# Exploring a nanobody against a RelE/StbE family toxin

The target is an addiction module toxin of the RelE/StbE family, from the Terrabacteria group.

Target sequence: MDYKIEFSKKAKKQFKSLPKLFQERLAPQINALASNPRPRGSIQLSGVEEDVYRIRVGDYRIVYEIYDKILLVWIIEMGHRREVYRKK

Starting nanobody, numbered sequentially along its chain: QVQLQESGGGLVQAGDSLRLSCAASGRTIDKYLMGWFRQAPGKEREFVAASLFRTKYADSVKGRFTISRNNAKNTVYLQMNSLKPEDTAVYYCVASEDGYTGRFVRGEGYNYWGQGTQVTVSS

Here is the predicted structure of the unmutated complex.
Amino acid sequence: MDYKIEFSKKAKKQFKSLPKLFQERLAPQINALASNPRPRGSIQLSGVEEDVYRIRVGDYRIVYEIYDKILLVWIIEMGHRREVYRKK
Amino acid sequence: QVQLQESGGGLVQAGDSLRLSCAASGRTIDKYLMGWFRQAPGKEREFVAASLFRTKYADSVKGRFTISRNNAKNTVYLQMNSLKPEDTAVYYCVASEDGYTGRFVRGEGYNYWGQGTQVTVSS
Repeated sequence: MDYKIEFSKKAKKQFKSLPKLFQERLAPQINALASNPRPRGSIQLSGVEEDVYRIRVGDYRIVYEIYDKILLVWIIEMGHRREVYRKK
Repeated sequence: QVQLQESGGGLVQAGDSLRLSCAASGRTIDKYLMGWFRQAPGKEREFVAASLFRTKYADSVKGRFTISRNNAKNTVYLQMNSLKPEDTAVYYCVASEDGYTGRFVRGEGYNYWGQGTQVTVSS
């Protein structure tokens, strides 16, 4: 079952702002969500909508929503887990 | 930058129907989370409906209200059927470019608000 991957405007900006090396590291992990949107190690976010998940790739996190009925993964945001300290 | 303008409010009788429109300008809304909030006098704003790739409704309006959009016209609609006096409120169109329905339902993550349109339902 293959899901379509779509980016929110925020997530698209965040991805494009990453150094090229990190884009190359993250892209395969994002694309892998198309065939497995709930991979081992994914965490459903508590206290929010039940279909919102987070995965980690190194020090980066990717937050996304799964729409099973239309086979869509909606990438909401991404960033370094220490983003609060690095916002400059 | 998105500007939102609501229209279609008015005074109606209980049981009537009314359709609200929200014209968006500045940017296309096809990937924006769009929705409606309402506020009755002396009360906090409350969630009514939201639409992105799915729709969500407050329990108080489920089955009576329908949110829809026409991306070609850059417009969002709220069809309100079987109106009740408790539906009386100012209705606000809202938009978020980076939200998801759960965050929006909890009143978080909205970027843009319309000016509101009054809906009054008399008994």

Every structure and outcome here comes from computational prediction, with no affinity measured.

## Candidate 1

What does R27K+K56Y, in the nanobody's CDR1 and CDR2, do to the starting design?

It is predicted to stabilize the complex. Binder R27 sat near the like-charged target K9, whereas K27 makes no lasting contact, which may ease repulsion. Y56 grazes target E65 and Y67, where lysine had no steady partner. Binder E97 gains a salt bridge to target K13, while binder R54 loses its bonds to target D51 and I66. Both mutations carry forward.

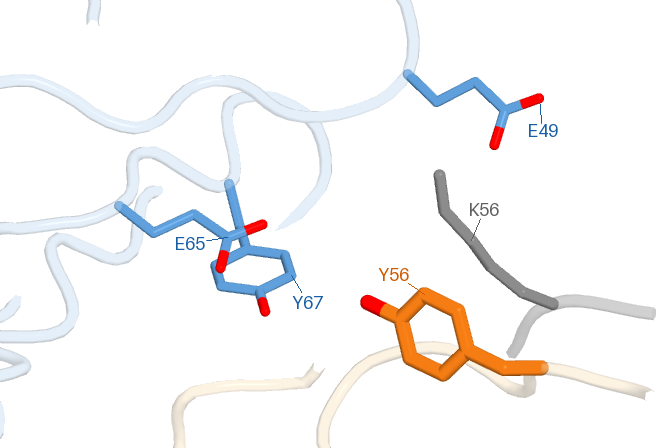
K56Y near target E49, E65 and Y67, with the old side chain gray, the new one orange and target residues blue. In every panel, a dashed line is a polar contact in that particular model; a bond that most other predictions lack is treated as absent in the text.

## Candidate 2

How does K31T+Y56A+D98L+Y100F, spanning all three CDRs, compare with the best design so far?

It is expected to hurt badly. No reliable binding pose emerges, so explanations rest on the earlier contacts. Threonine cannot keep binder K31's salt bridge to target E6, and leucine removes the acid lying against target K10. Either could matter.

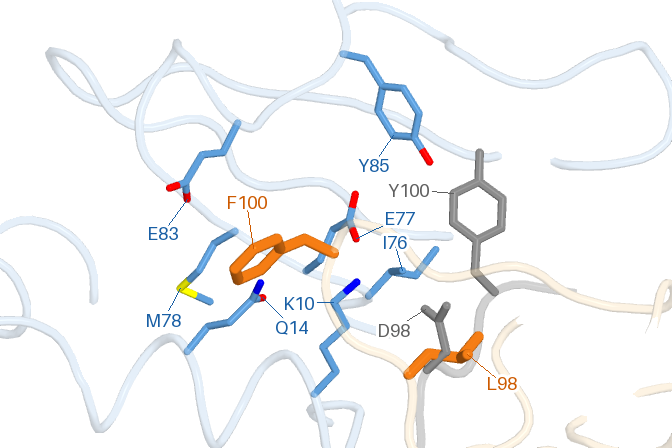
Y100F and D98L overlaid on the earlier pose, near target K10, I76 and E77.

## Candidate 3

What follows from F53Y+D98Q+G99R, in CDR2 and CDR3?

Severe destabilization is predicted, and the model cannot place the nanobody with confidence. Binder F53 rested on target Y67, I70, L72 and W74, a hydrophobic patch that may not suit an added hydroxyl. Arginine also brings bulk where glycine skimmed target W74.

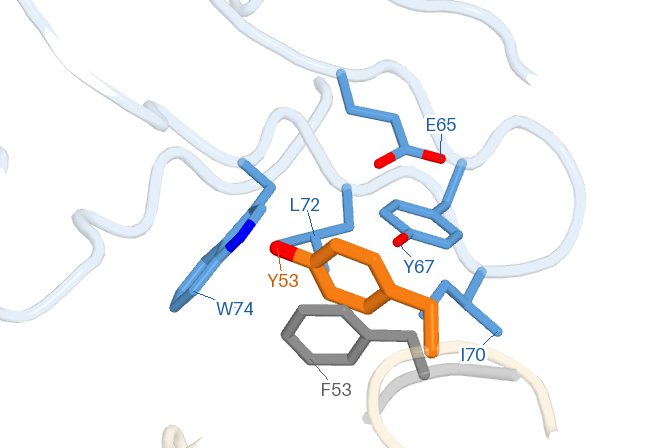
F53Y overlaid on the earlier pose, near target Y67, I70, L72 and W74.

## Candidate 4

How does the nanobody respond to Y56F+E97D?

The pair is predicted to be very damaging, leaving the pose uncertain. Binder Y56 made only glancing contact, but E97 in CDR3 lay against target K9, hydrogen-bonded backbone to backbone with K10 and paired with K13. Aspartate keeps the charge yet, one carbon shorter, may not reach as well.

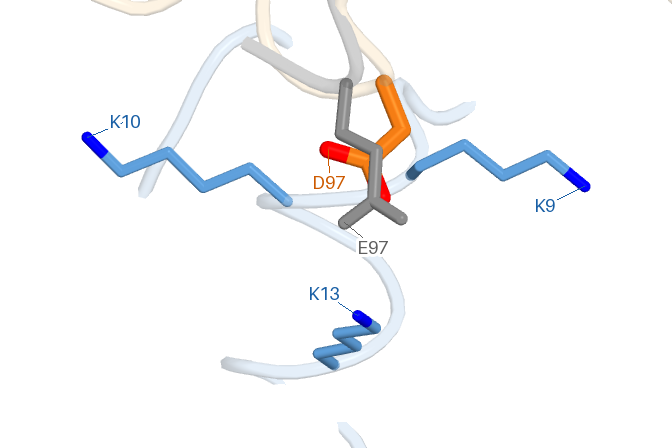
E97D overlaid on the earlier pose, near target K9, K10 and K13.

## Candidate 5

What happens with F53L+D98G?

This is expected to hurt greatly, and no dependable pose is found. Leucine keeps hydrophobic character at binder position 53. Glycine removes the side chain that met target K10 and may loosen CDR3, though the two effects are not separated.

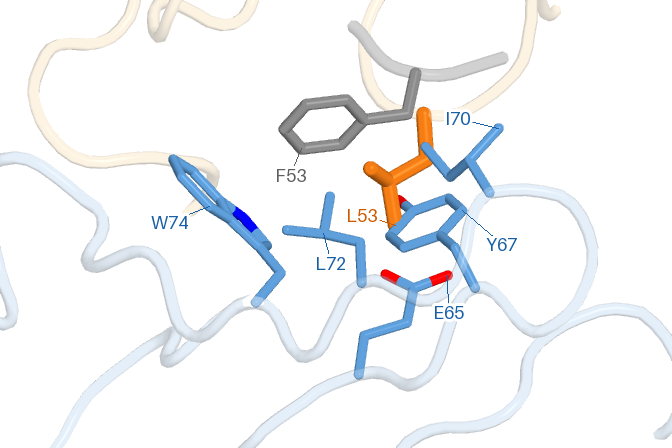
F53L overlaid on the earlier pose, near target Y67, L72 and W74.

## Candidate 6

What is the effect of F53I+Y56K+T101I?

It is predicted to be highly advantageous. Binder I53 keeps target Y67, L72 and W74 but loses I70. Neither the restored K56 nor I101 touches the target steadily, so direct contacts explain little. The gain may come from CDR3 settling differently: binder G99's backbone now hydrogen-bonds to target W74, and binder Y100 contacts and hydrogen-bonds to target E50. This becomes the best design so far.

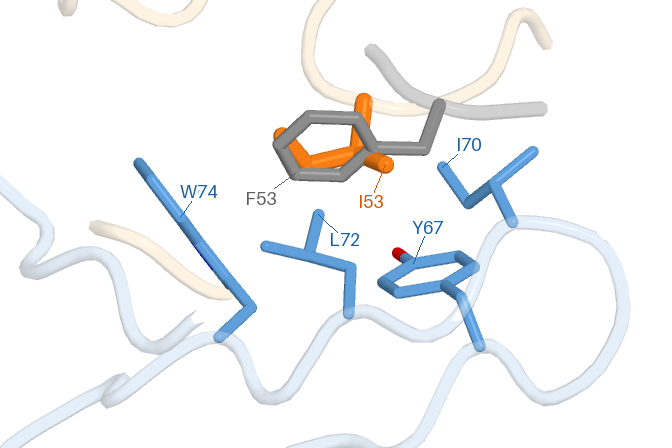
F53I beside target Y67, I70, L72 and W74.

## Candidate 7

How does D98Y+G99M+Y100F, three neighbors in CDR3, fare?

It is predicted to destabilize the complex sharply, with no trustworthy pose. Phenylalanine lacks the hydroxyl that binder Y100 can offer target E50. The two larger neighbors may also displace the backbone that bonded to target W74.

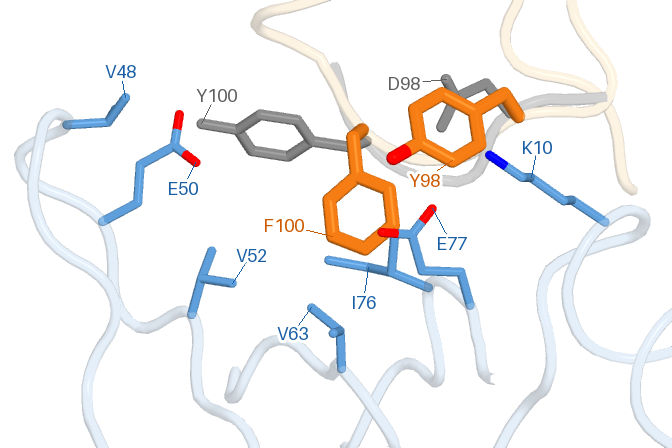
Y100F and D98Y overlaid on the earlier pose, near target K10, E50 and I76.

## Candidate 8

What does K31R+I53M+R54Y do in CDR1 and CDR2?

Heavy damage is predicted, and the binding arrangement becomes unclear. Tyrosine cannot reproduce binder R54's salt bridges to target E50 and E65, a plausible cause. The other two mutations preserve the positive charge facing target E6 and the hydrophobic character facing target W74, but alter shape.

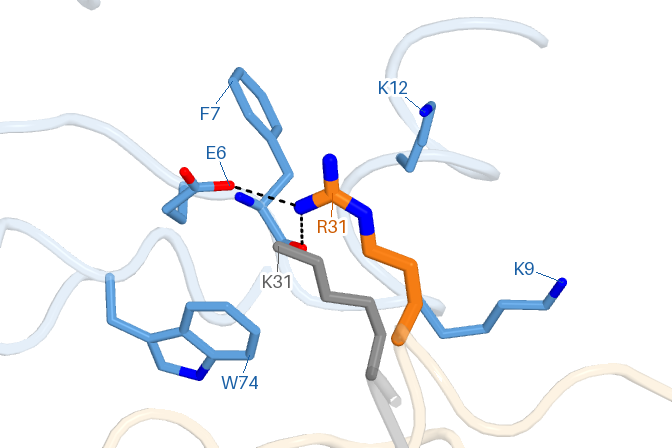
K31R near target E6, K9 and W74.

## Candidate 9

Where does Y32F+G99R, in CDR1 and CDR3, lead?

It is expected to hurt severely, giving no credible pose. Binder Y32, which leaned on target K9, loses its hydroxyl. Arginine may be too large where binder G99's backbone approached target W74.

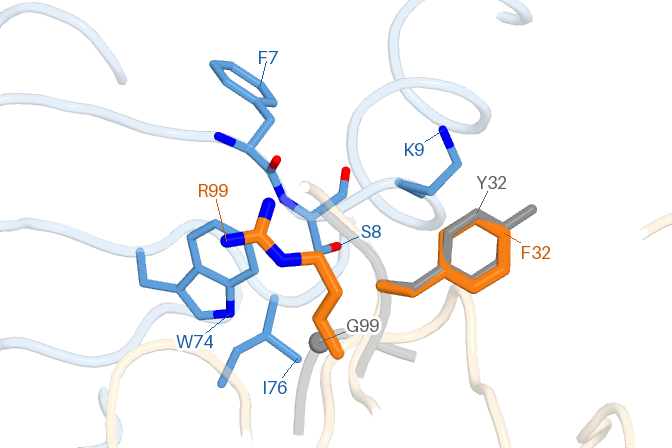
G99R and Y32F overlaid on the earlier pose, near target K9 and W74.

## Candidate 10

And what about Y32F+G99A?

This too is predicted to be very damaging, with the pose unresolved. Arginine's bulk therefore cannot be the whole explanation. Perhaps even a methyl group disturbs the loop beside target W74, or perhaps the shared Y32F is responsible.

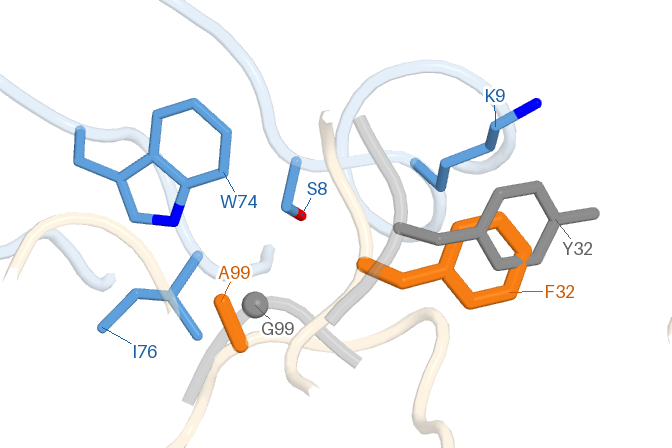
G99A and Y32F near target S8, K9 and W74.

## Candidate 11

What results from R54Y+D98E+G99F+R103Q?

The complex is predicted to be strongly destabilized, and no convincing pose remains. Binder R54 and R103 both lose their charge, forfeiting salt bridges to target E50, E65 and E77. Removing R103's possible repulsion with target K10 apparently does not compensate, and F99 may add crowding.

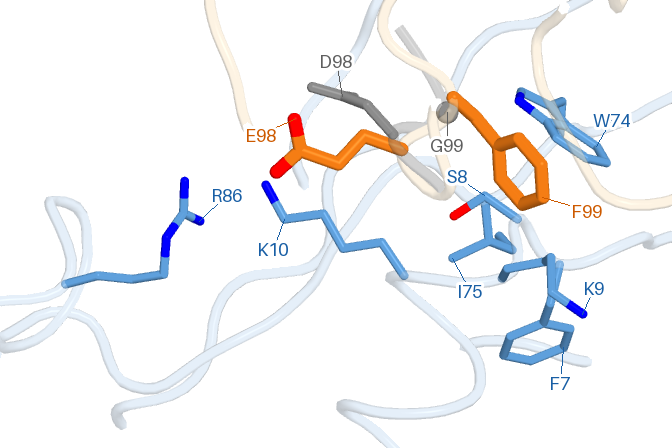
G99F and D98E overlaid on the earlier pose, near target K9, K10 and W74.

## Candidate 12

How does K31R+D98Y+Y100P perform?

It is expected to hurt considerably, leaving the nanobody's placement in doubt. Proline constrains the backbone and removes the binder ring that lay on target E50 and I76. Tyrosine also replaces the small acid near target K10.

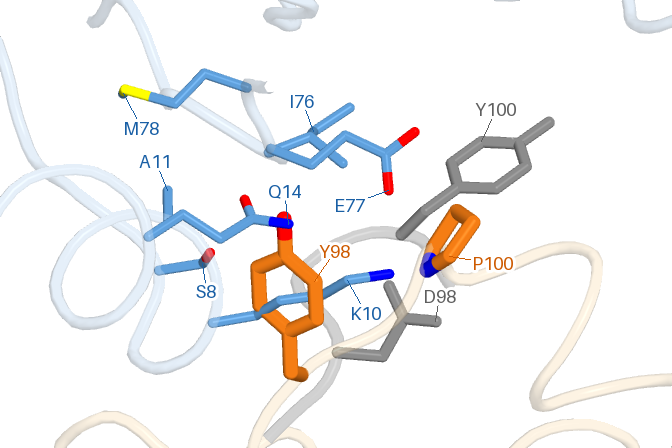
Y100P and D98Y overlaid on the earlier pose, near target K10, I76 and E77.

## Candidate 13

What does L52V+G99Y+Y100L+I101W bring?

Major damage is predicted, without a reliable pose. Valine shortens the CDR2 side chain resting on target W74, and leucine gives up the hydrogen bond to target E50. Two new aromatic side chains may also overcrowd CDR3.

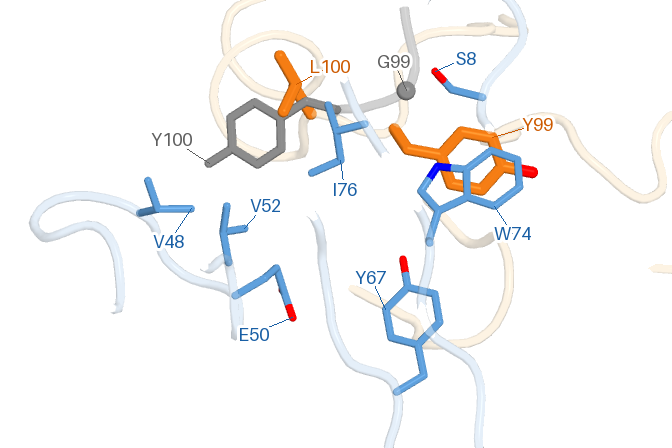
Y100L and G99Y near target E50, W74 and I76.

## Candidate 14

What is the outcome of Y32W+E97K+G99I+Y100T?

It is predicted to destabilize the complex greatly, and docking is again uncertain. E97K puts a positive charge against the target helix bearing K9, K10 and K13, probably turning attraction into repulsion. The other mutations reshape contacts with target K9, W74 and E50.

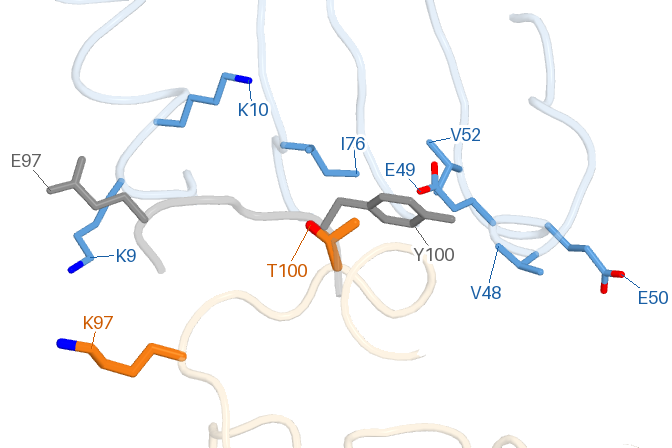
Y100T and E97K near target K9, K10, E50 and I76.

## Candidate 15

How does I53F+R54K+V105A+Y110D compare?

It is expected to help. Binder F53 regains target I70, and K54 keeps target E65 and Y67 while giving up E50. Binder E97 adds a backbone hydrogen bond with target K9. Binder D98 settles against target K10 and takes over from G99 the backbone bond to target W74. Positions 105 and 110 have no lasting contact before or after, and no single mutation can be credited. All four are kept.

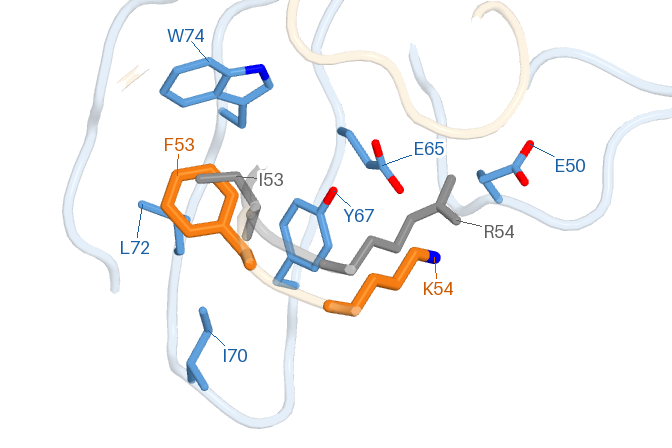
I53F and R54K near target E65, Y67, I70 and W74.

## Candidate 16

What happens when CDR3 takes D98Y+I101R?

The pair is predicted to be highly damaging. Binder Y98 still touches target K10 but loses I76 and the backbone bond to W74. R101, replacing an isoleucine that grazed target E50, forms salt bridges with E49 and E65 and a hydrogen bond to Y67. Binder K54 meanwhile loses target E65, suggesting competition. Even with binder D110 now pairing with target K10, the new bonds seem not to repay the losses.

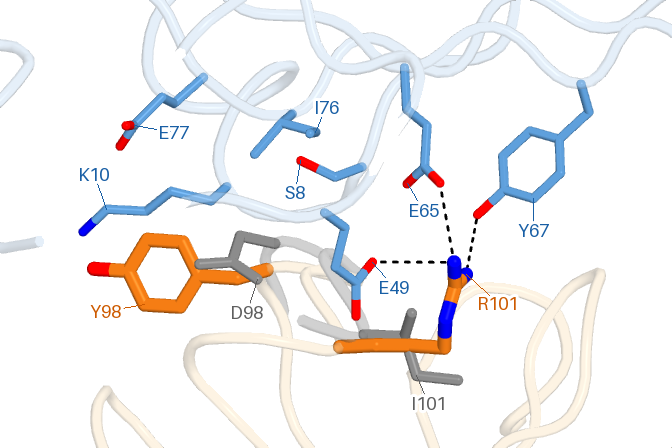
D98Y and I101R near target K10, E49, E65 and Y67.

## Candidate 17

What does F53T+G99N+G102Y do?

It is expected to hurt a great deal, with no well-defined pose. Small, polar threonine probably covers the patch around target L72 and W74 poorly. Both binder glycines, which brushed the target at W74 and E50 respectively, also gain side chains.

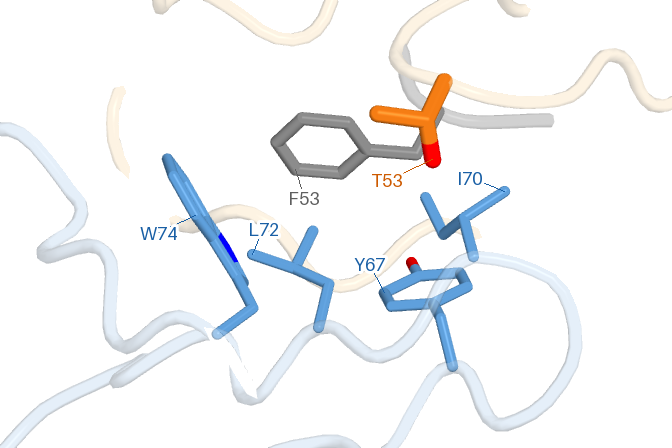
F53T overlaid on the earlier pose, near target Y67, I70, L72 and W74.

## Candidate 18

How does F53L+Y100L+G102H fare?

It is predicted to be tolerated, with essentially no change, and is not carried forward. Binder L53 loses only target I70, while L100 keeps I76 but loses E50 and V52. New contact between binder H102 and target E49 may compensate. Both leucines are thus acceptable here, hinting that their companion mutations caused the trouble in candidates 5 and 13, although the backgrounds differ.

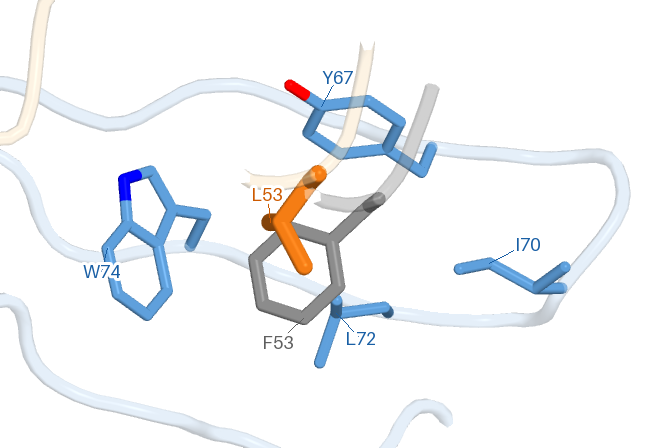
F53L beside target Y67, I70, L72 and W74.

## The resulting design

Candidate 15 is the best overall, predicted to be far more advantageous than the start. Its net mutations are R27K+R54K+T101I+V105A+Y110D.

Final sequence: QVQLQESGGGLVQAGDSLRLSCAASGKTIDKYLMGWFRQAPGKEREFVAASLFKTKYADSVKGRFTISRNNAKNTVYLQMNSLKPEDTAVYYCVASEDGYIGRFARGEGDNYWGQGTQVTVSS

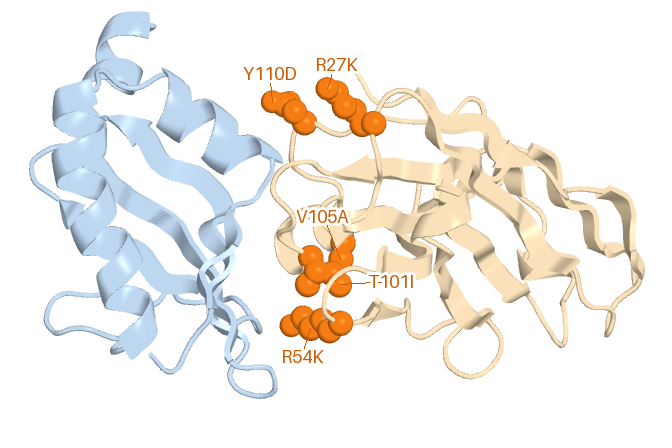
The whole final complex, with the target pale blue, the binder pale orange and side chains that differ from the start as orange spheres.

## What this target wants from a binder

The predictions favor hydrophobic cover for target Y67, I70, L72 and W74. Binder position 53 supplies it with phenylalanine, isoleucine or leucine, supported by L52.

Around that patch they favor complementary charges: binder K31 with target E6, lysine or arginine at 54 with E65, K56 with E49, R103 with E77, and binder E97 with target K13. Binder Y32 rests on target K9, and Y100 lies on target E50, V52 and I76, though leucine can serve there.

They also favor keeping binder E97, D98 and G99, the stretch whose backbone bonds to target K9, K10 and W74. Every candidate altering it fared much worse, although always alongside other mutations. With that same caveat, the predictions argue against small polar residues at 53, losing the positive charge at 54, and adding bulk at 98 or 99.